The target is Arabidopsis thaliana MED18, subunit 18 of the Mediator of RNA polymerase II transcription: MSMECVVQGIIETQHVEALEILLQGLCGVQRERLRVHELCLRSGPNLGVVSSEVRLLCDLDQPEPTWTVKHVGGAMRGAGADQISVLVRNMIESKVSKNALRMFYALGYKLDHELLKVGFAFHFQRTAHISVSVSSVNKMPKVHAIDEAVPVTPGMQIVDVTAPATSENYSEVAAAVSSFCEFLAPLVHLSKPSISTGVVPTAAAAAASLMSDGGGTTL

The starting binder is an antibody Fv: VH: QVQLVQSGAEVKKPGASVKVSCKASGYTFKNYAMNWMRQAPGQGLEWMGWINAFTGYPKYADKFQGRVTFTLDTSISTAYMELSRLRSDDTAVYYCARDDGTSDYFDYWGQGTLVTVSS VL: DVVMTQSPLSLPVTLGQPASISCRSSQSLVYESGNTYLHWYLQKPGQSPQLLIYKVSNRDSGVPDRFSGSGSGTDFTLKISRVEAEDVGVYYCMQSTEVPYTFGQGTKLEIK

Structure prediction before any mutation:
């Protein structure tokens, strides 16, 4: 079963440079530019009993834009999640062609919202593959108008730490993510993203939740 | 071949304590939680709580809070349930059962341990 | 606590005939993500319980396809399309949507 471990935090834009320097020292690899157009799609009732959310991510920092589909499933609960300091959730991710958006529309999905994420990412391998991104989250005043995007929370940026996991190793991956977050603690506090409804939160809802109260669920 | 092997039957007097063991094999012990249930003679099943084998943190059903303790010995892949201040209505078969923490159902059960409390 | 109520409590069945067991919860078993944590176990005579169905309708590995589960919200059903001699025992539904996890009273299936 494909899963991911996730923690998130916020940082003031004035402190991003210090965090970048810290990450360069920790990761020892070249940073990646991050410029991603994220489209959040919701299924209609004709695709099943419960609406589902699919995220299409278009990497704009490539000579040819590349597309990824991300289906975020339910968060781990019960005994397995008890007192684990990271969010563990089902997640399926695949590379797709530029025609994927049209395909999801034909299947009955509808655009719920879209975002532009701009910033940088670091990746490193230790006991787990850990990805760290620091980005501004921007909304478009007009559909698909990425050149007109404006920050959702001016002066603040989102720090995402994620690592892929399986049902067999998620505890070890969670521990690795937690240990990694201790190195960042001087500059940013990282915690479980908040999930407060039976509906999978959108990327925009997750970003706004972090901004409002370190875990709120509103935009 | 996942297997959970429990300790043998016990006879106890009221006021005593009992400690039941559950030895796991055929899987990575720390990756799964261990649950404890009991079944009084001729009665249905009752959940007592869990212990997360990775973190070592237990969760107890409120009914047993203060009387039950779950522990682990990860070096031998064994979980323990200790129930104190026994009463005659604690007479039951006690079961351990594995769950993976993602789906919260019990896919493998121990064979059961009869605990009889009588004066 | 979520109360799980099974009916019937005793189910005599002629070999080869269908059987149906109802399980009702005192509140919805749908969790935040849309999953429903309702499971079915069989305890054969003299044995520990064994998993049959998880999350309403998913058969555990090795469970014959004559067993099926259905339902939603608060009302759930286990069906056996053709009862065989090996199906004798006590059937329990269990919810794990909320702590404490709770079981139904059990349904004793017998061949008459």
């Amino acid at each position: 079963m494909s899963m991911e471990c996730v923690v998130q935090g916020i940082i003031e834009t004035q402190h991003v440079e210090a965090l970048e320097i810290l990450l360069q020292g920790l990761c020892g690899v070249q940073r990646e530019r991050l410029r991603v157009h994220e489209l959040c799609l919701r299924s209609g009732p004709n695709l099943g009993v419960v609406s589902s959310e699919v995220r299409l991510l278009c990497d704009l920092d490539q000579p040819e834009p590349t597309w990824t589909v991300k289906h975020v499933g339910g968060a781990m609960r019960g005994a397995g999640a008890d007192q684990i300091s990271v969010l563990v959730r089902n997640m399926i991710e695949s590379k797709v062609s530029k025609n994927a958006l049209r395909m999801f529309y034909a299947l009955g999905y509808k655009l719920d919202h879209e975002l532009l994420k701009v910033g940088f990412a670091f990746h490193f391998q230790r006991t787990a593959h850990i990805s760290v991104s620091v980005s501004s989250v921007n909304k478009m005043p007009k559909v698909h108008a990425i050149d007109e995007a404006v920050p959702v929370t001016p002066g603040m940026q989102i720090v995402d730490v994620t690592a892929p996991a399986t049902s067999e190793n998620y505890s070890e991956v969670a521990a690795a993510v937690s240990s990694f977050c201790e190195f960042l603690a001087p500059l940013v506090h990282l915690s479980k993203p908040s999930i407060s409804t039976g509906v999978v939160p959108t990327a925009a809802a997750a970003a706004a939740s972090l901004m409002s109260d370190g875990g709120g669920t509103t935009l | 071949q996942v297997q959970l092997v429990q300790s043998g039957a016990e006879v106890k007097k009221p006021g005593a304590s009992v400690k039941v063991s559950c030895k796991a094999s055929g899987y990575t012990f720390k990756n799964y939680a261990m649950n404890w249930m009991r079944q009084a003679p001729g009665q249905g099943l009752e959940w007592m709580g869990w212990i997360n084998a990775f973190t070592g943190y237990p969760k107890y059903a409120d009914k047993f809070q203060g009387r039950v303790t779950f522990t682990l010995d990860t070096s031998i892949s064994t979980a323990y349930m200790e129930l104190s201040r026994l009463r005659s209505d604690d007479t039951a078969v006690y079961y351990c059962a594995r769950d993976d923490g993602t789906s919260d159902y019990f896919d493998y059960w121990g064979q059961g341990t009869l605990v009889t409390v009588s004066s | 606590d979520v109360v799980m109520t099974q009916s019937p409590l005793s189910l005599p069945v002629t070999l080869g005939q269908p059987a149906s067991i109802s399980c009702r919860s005192s509140q919805s078993l749908v969790y935040e993500s849309g999953n429903t944590y309702l499971h079915w176990y069989l305890q054969k005579p003299g044995q520990s319980p064994q998993l049959l169905i998880y999350k309403v309708s998913n058969r555990d590995s090795g469970v014959p396809d004559r067993f099926s589960g259905s339902g939603s919200g608060t009302d759930f059903t286990l069906k056996i399309s053709r009862v065989e001699a090996e199906d004798v025992g006590v059937y329990y539904c269990m919810q794990s949507t909320e702590v404490p996890y709770t079981f139904g009273q059990g349904t004793k299936l017998e061949i008459k």

The site of interest spans three main stretches of MED18. Gly74 to Ile84 is mostly loop and mixes small residues with hydrophobic Met76, basic Arg77 and acidic Asp82. Ser167 to Glu172 runs from a polar loop into a helix, and Ile195 to Thr197 forms part of another loop. A strand contributes Asn90.

Antibody residues carry the prefix HC or LC for the heavy or light chain and are numbered sequentially along each chain. Residues without a prefix belong to MED18. Each mutant is made from the working design, the best variant up to that point, and compared with it. Every structure and effect described here comes from computational prediction, and none is measured.

## HC D99I and HC G101R

The predicted effect of HC D99I with HC G101R on binding is negative. Together they make CDR-H3 bulkier and more positive, replacing an acid with a branched hydrocarbon and a glycine with a long basic side chain. Neither the starting design nor this mutant can be placed reliably on MED18, so contacts cannot explain the difference. The starting sequence remains the working design.

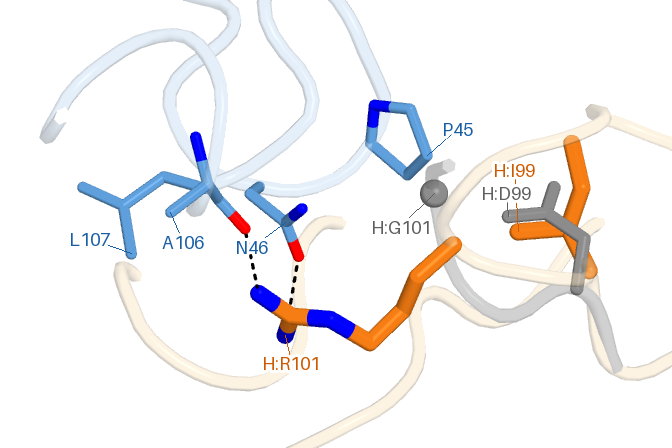
HC G101R and HC D99I near target Pro45, Asn46, Ala106 and Leu107, with the old binder laid onto the new pose, old side chains in gray, new ones in orange and target residues in blue. Throughout, dashed lines are the polar contacts of just the one model drawn; only those that persist from model to model count as bonds in the text.

## HC F54L and HC G101W

Carrying HC F54L and HC G101W, the antibody is predicted to bind less well than the working design. CDR-H2 trades an aromatic ring for a smaller aliphatic group, while CDR-H3 gains a large indole. The binding geometry is still uncertain, and the loss cannot be assigned to either mutation. Neither is kept.

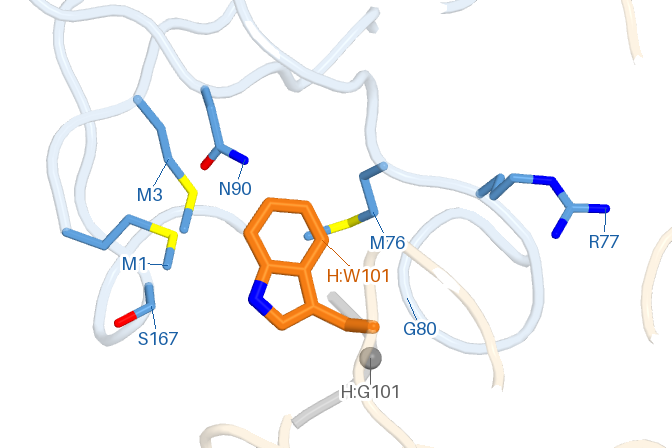
HC G101W with target residues including Met76, Arg77, Gly80 and Asn90.

## HC G101F and HC T102L

The computed effect of HC G101F with HC T102L on binding, judged against the working design, is an improvement. The antibody now takes up a well-defined position. HC Phe101 lies against Met76, Ala79, Gly80 and Tyr170, and its backbone forms a hydrogen bond with the backbone of Arg77. Next door, HC Leu102 also rests on Met76.

A reasonable inference is that these two nonpolar side chains cover a hydrophobic patch and anchor CDR-H3. Bulk at HC position 101 is no guarantee, since the mutants with arginine or tryptophan there fare worse, although each has a different partner mutation. Both changes enter the working design.

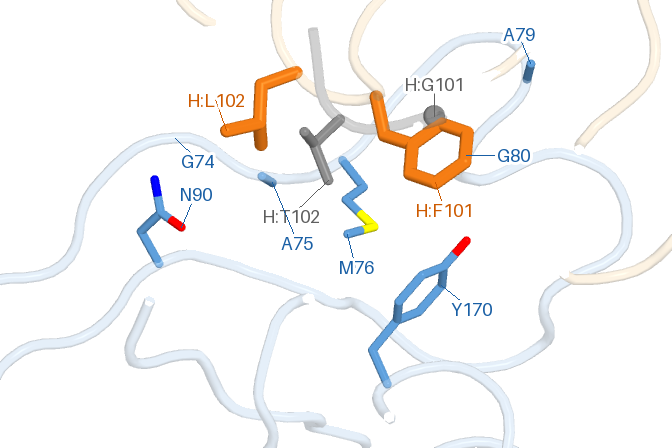
HC G101F and HC T102L with target residues including Met76, Ala79, Gly80 and Tyr170.

## HC F101G and LC N35R

Predicted affinity following HC F101G and LC N35R turns out far lower. Glycine removes the ring that meets Met76 and Tyr170, and arginine adds a charge where LC Asn35 only grazes Val50. The complex loses its defined arrangement. The missing ring is the likelier cause, but this pair cannot separate the two effects, and both mutations are dropped.

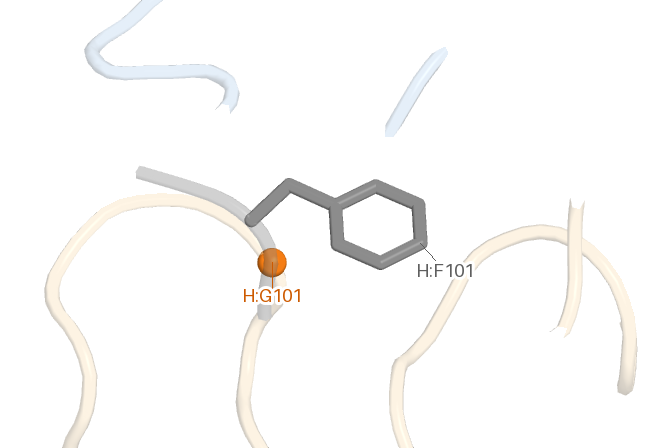
HC F101G, with the old binder laid onto the new pose and no target residue close enough to draw.

## HC Y57Q and HC F101G

HC Y57Q with HC F101G leaves the modelled hold on MED18 far looser than that of the working design. Two aromatic contacts go at once: HC Tyr57 against Gln83, and HC Phe101 against the Met76 patch. No dependable binding geometry remains, and the working design keeps both rings.

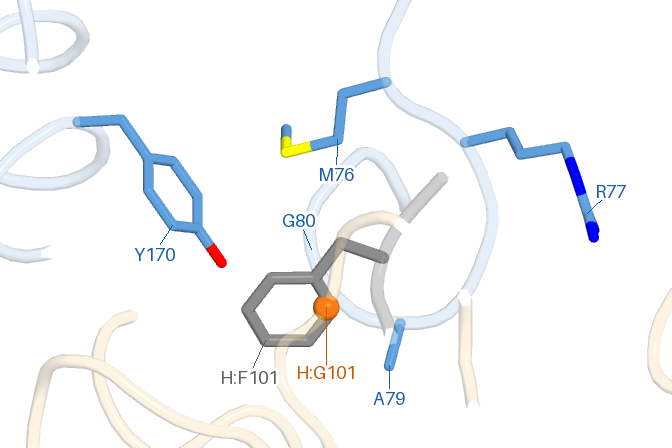
HC F101G with target Met76, Arg77, Ala79, Gly80 and Tyr170.

## HC K30Q and HC F101G

HC K30Q with HC F101G is worth a look, because it greatly impairs predicted binding. HC Lys30 has no consistent contact with the target to lose, yet the antibody's placement again becomes uncertain. Three mutants now share both HC F101G and a large loss, despite retaining HC Leu102. This suggests that HC Phe101 is an anchor, though its removal is never tested alone. The working design stands.

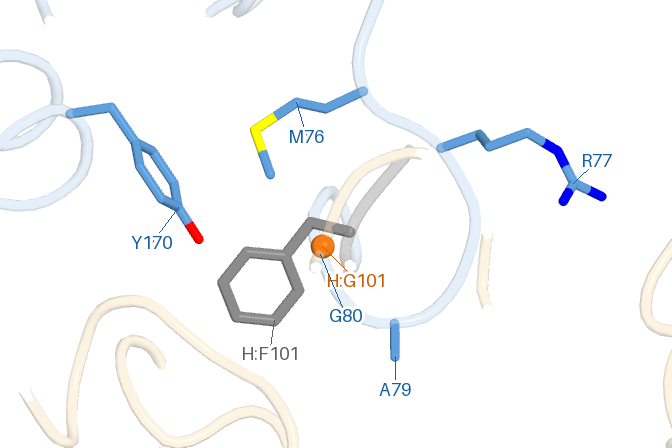
HC F101G beside target Met76, Arg77, Ala79, Gly80 and Tyr170.

## HC P58W

The predicted effect of HC P58W on binding is strongly negative. HC Pro58 only brushes Asp82 and Gln83, so its contacts hardly explain why the mutant has no settled position on MED18. Proline restricts the backbone and may help shape CDR-H2, or tryptophan may simply be too large here. Either way, a residue can matter while making little contact. The proline stays.

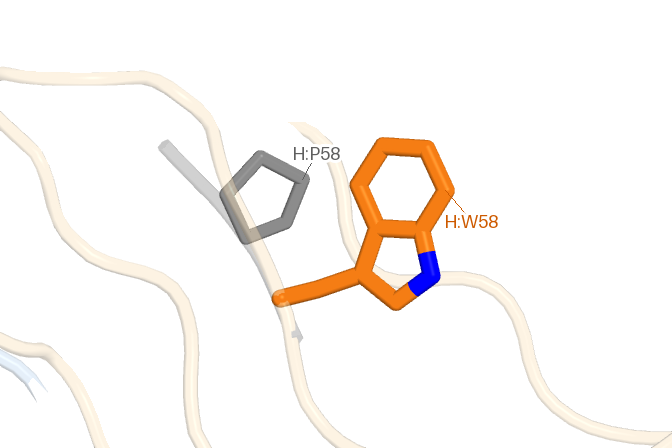
HC P58W, with no target residue close enough to draw.

## LC Y37D

Carrying LC Y37D, the antibody is expected to bind far more weakly than the working design. LC Tyr37 in CDR-L1 lies against Arg77. Aspartate might seem a natural partner for arginine, but the mutant yields no trustworthy complex. A short, charged side chain may be unable to replace the surface that tyrosine offers, and it is costly to shield from water. The mutation is set aside.

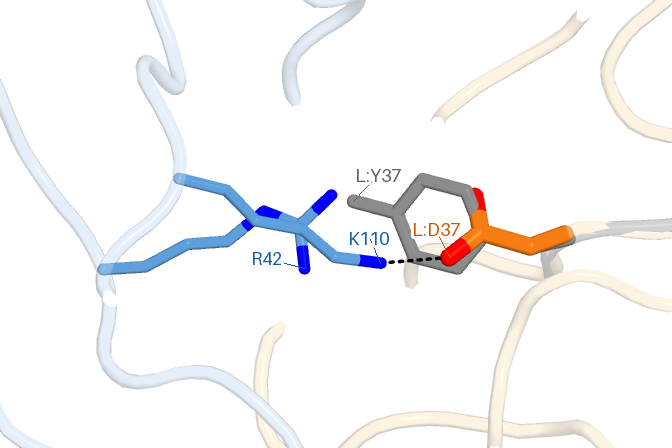
LC Y37D near target Arg42 and Lys110, with the old binder laid onto the new pose.

## LC S33D

The computed effect of LC S33D on binding, judged against the working design, is an improvement. LC Ser33 makes only glancing contact with Val50, whereas LC Asp33 sits against Ile195. No salt bridge appears, so the gain may reflect a better fit of CDR-L1 against that target loop more than any charge pairing. LC S33D is carried forward.

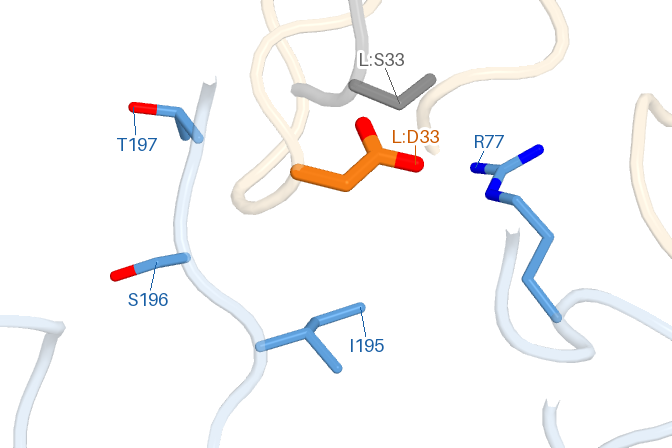
LC S33D with target Arg77, Ile195, Ser196 and Thr197.

## HC L102E and LC T97W

Predicted affinity following HC L102E and LC T97W turns out about the same. HC Leu102 rests on Ala75 and Met76 in the working design, and glutamate exchanges that packing for a hydrogen bond to Asn90. LC Trp97 keeps the hydrogen bond that LC Thr97 makes to Arg77, plausibly because it comes from the antibody's backbone. The polar contact may offset the lost packing, or the two mutations may offset each other. Neither is adopted.

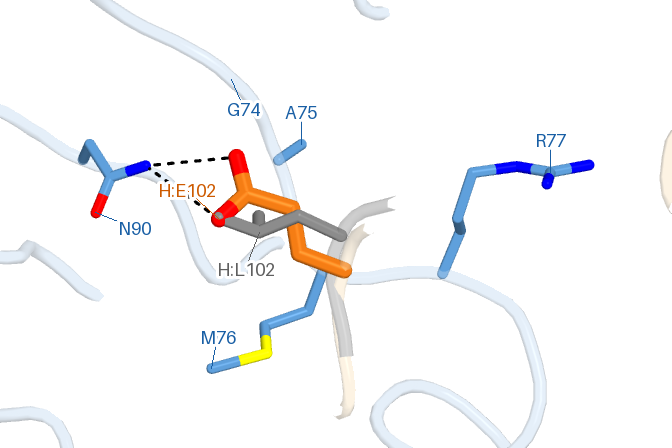
HC L102E with target Gly74, Ala75, Met76, Arg77 and Asn90.

## HC N31S and HC F54N

HC N31S with HC F54N leaves the modelled hold on MED18 far tighter than that of the working design. Beforehand, HC Asn31 scarcely reaches Ser167 and Glu168, and HC Phe54 leans on Glu168, Tyr170 and Ser171. Now HC Ser31 fits against Ser167 and hydrogen bonds to it and to the backbone of Glu168. HC Asn54 keeps the Tyr170 contact and adds hydrogen bonds to the backbones of Ser167, Glu168 and Ser171, as well as to the Ser171 side chain.

Elsewhere, HC Thr28 comes to rest on Glu168, while HC Phe101 loses touch with Ala79. Backbone groups often lack partners where a loop enters a helix, and small polar side chains can satisfy them as a phenyl ring cannot. This probably explains the gain, with credit going to the pair. Both mutations join the working design.

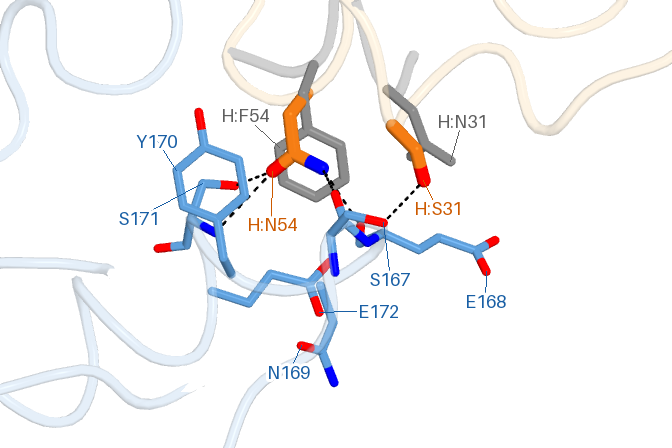
HC F54N and HC N31S with the target stretch from Ser167 to Glu172.

## HC N54Y

HC N54Y is worth a look, because it impairs predicted binding. Tyrosine lies against Tyr170 and Ser171 and still bonds to the Glu168 backbone, but the hydrogen bonds to Ser167 and Ser171 disappear. HC Ser31 also loses Ser167 and HC Thr28 loses Glu168, although HC Phe101 regains Ala79. As with phenylalanine, a ring here seems to keep the neighboring CDR-H1 from settling against the target. HC Asn54 is retained.

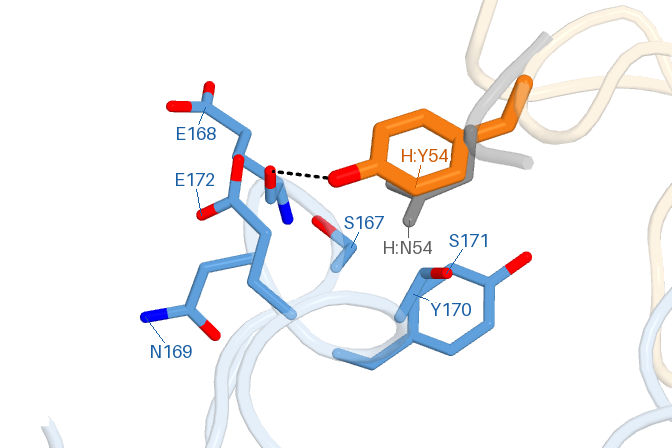
HC N54Y with the target stretch from Ser167 to Glu172.

## HC W50Y and LC N35Y

The predicted effect of HC W50Y with LC N35Y on binding is roughly neutral. HC Trp50 covers Gly78, Ala79 and Asp82, while tyrosine keeps the first two contacts and hydrogen bonds to the third. HC Lys59 gains a salt bridge with Asp82, and LC Tyr35 reaches Val50 where LC Asn35 has no lasting contact. These additions bring no clear benefit, for reasons the contacts do not reveal. The working design is unchanged.

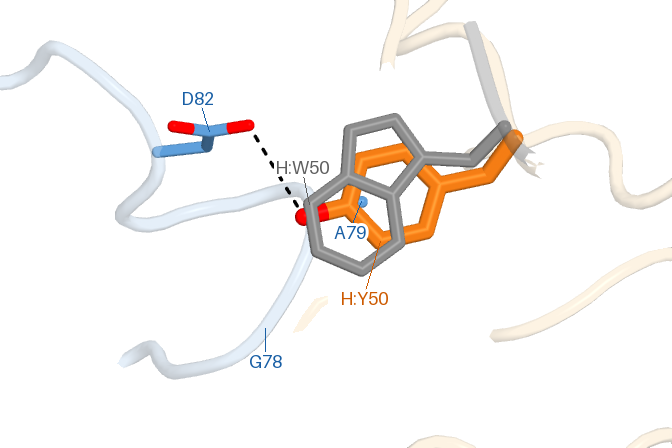
HC W50Y with target Gly78, Ala79 and Asp82.

## LC Y37Q

Carrying LC Y37Q, the antibody is expected to bind about as well as the working design. Glutamine lies against Arg77, as tyrosine does. The backbones of LC Ser96 and LC Thr97 lose their hydrogen bonds to Arg77, while that of LC Asp33 gains one to Thr197. Set beside LC Y37D, which is made in an earlier background, this suggests that the position needs a neutral side chain with enough reach, aromatic or otherwise. The mutation is not kept.

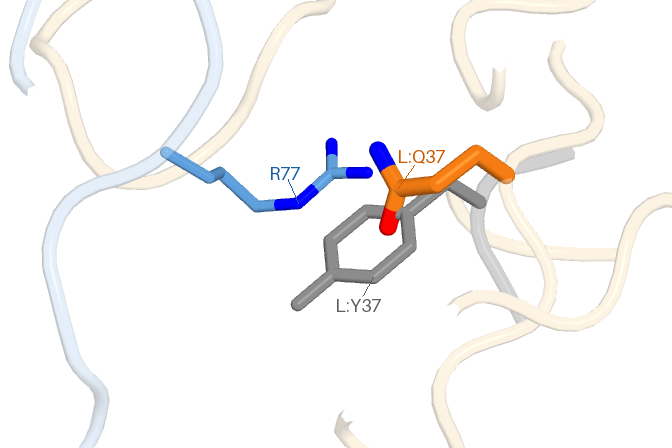
LC Y37Q with target Arg77.

## The resulting design and what MED18 favors

The best design of the series combines HC N31S, HC F54N, HC G101F, HC T102L and LC S33D. It has a confidently modelled interface and is predicted to bind far better than the starting design.

Its sequence is: VH: QVQLVQSGAEVKKPGASVKVSCKASGYTFKSYAMNWMRQAPGQGLEWMGWINANTGYPKYADKFQGRVTFTLDTSISTAYMELSRLRSDDTAVYYCARDDFLSDYFDYWGQGTLVTVSS VL: DVVMTQSPLSLPVTLGQPASISCRSSQSLVYEDGNTYLHWYLQKPGQSPQLLIYKVSNRDSGVPDRFSGSGSGTDFTLKISRVEAEDVGVYYCMQSTEVPYTFGQGTKLEIK

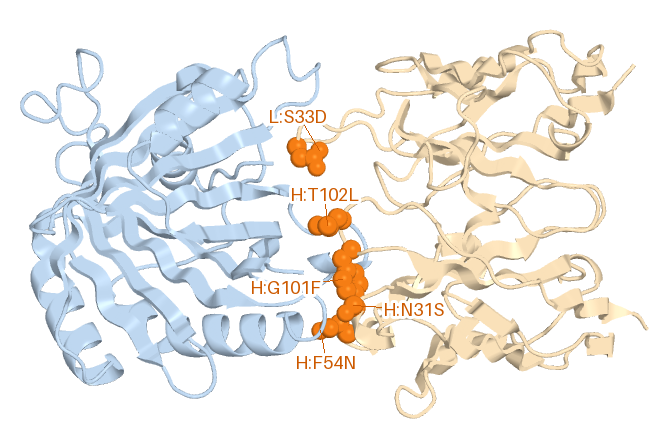
The whole final complex, with MED18 in pale blue, the antibody in pale orange and the side chains that differ from the start as orange spheres.

The predictions favor a hydrophobic CDR-H3 anchor, with HC Phe101 against Met76, Gly80 and Tyr170 and HC Leu102 against Ala75 and Met76, the latter position appearing more tolerant. Facing Ser167 to Ser171, they favor small hydrogen-bonding residues, HC Ser31 and HC Asn54, supported by HC Thr28 on Glu168 and HC Asn52 bonding to Tyr170 and the Ala79 backbone. Aromatic HC Trp50 and HC Tyr57 cover Gly78, Ala79, Asp82 and Gln83 between them.

Both chains surround Arg77, through a salt bridge from HC Asp104, packing from LC Tyr31 and LC Tyr37, and backbone hydrogen bonds from LC Ser96 and LC Thr97. LC Tyr31 and LC Glu32 meet Ile195. Aspartate is favored over serine at LC position 33, although its own Ile195 contact does not persist in the final model.

The predictions argue against glycine at HC position 101, an aromatic ring at HC position 54, tryptophan in place of HC Pro58 and aspartate at LC position 37. Overall, they favor nonpolar bulk over the Met76 patch and compact polar side chains where the target exposes its backbone.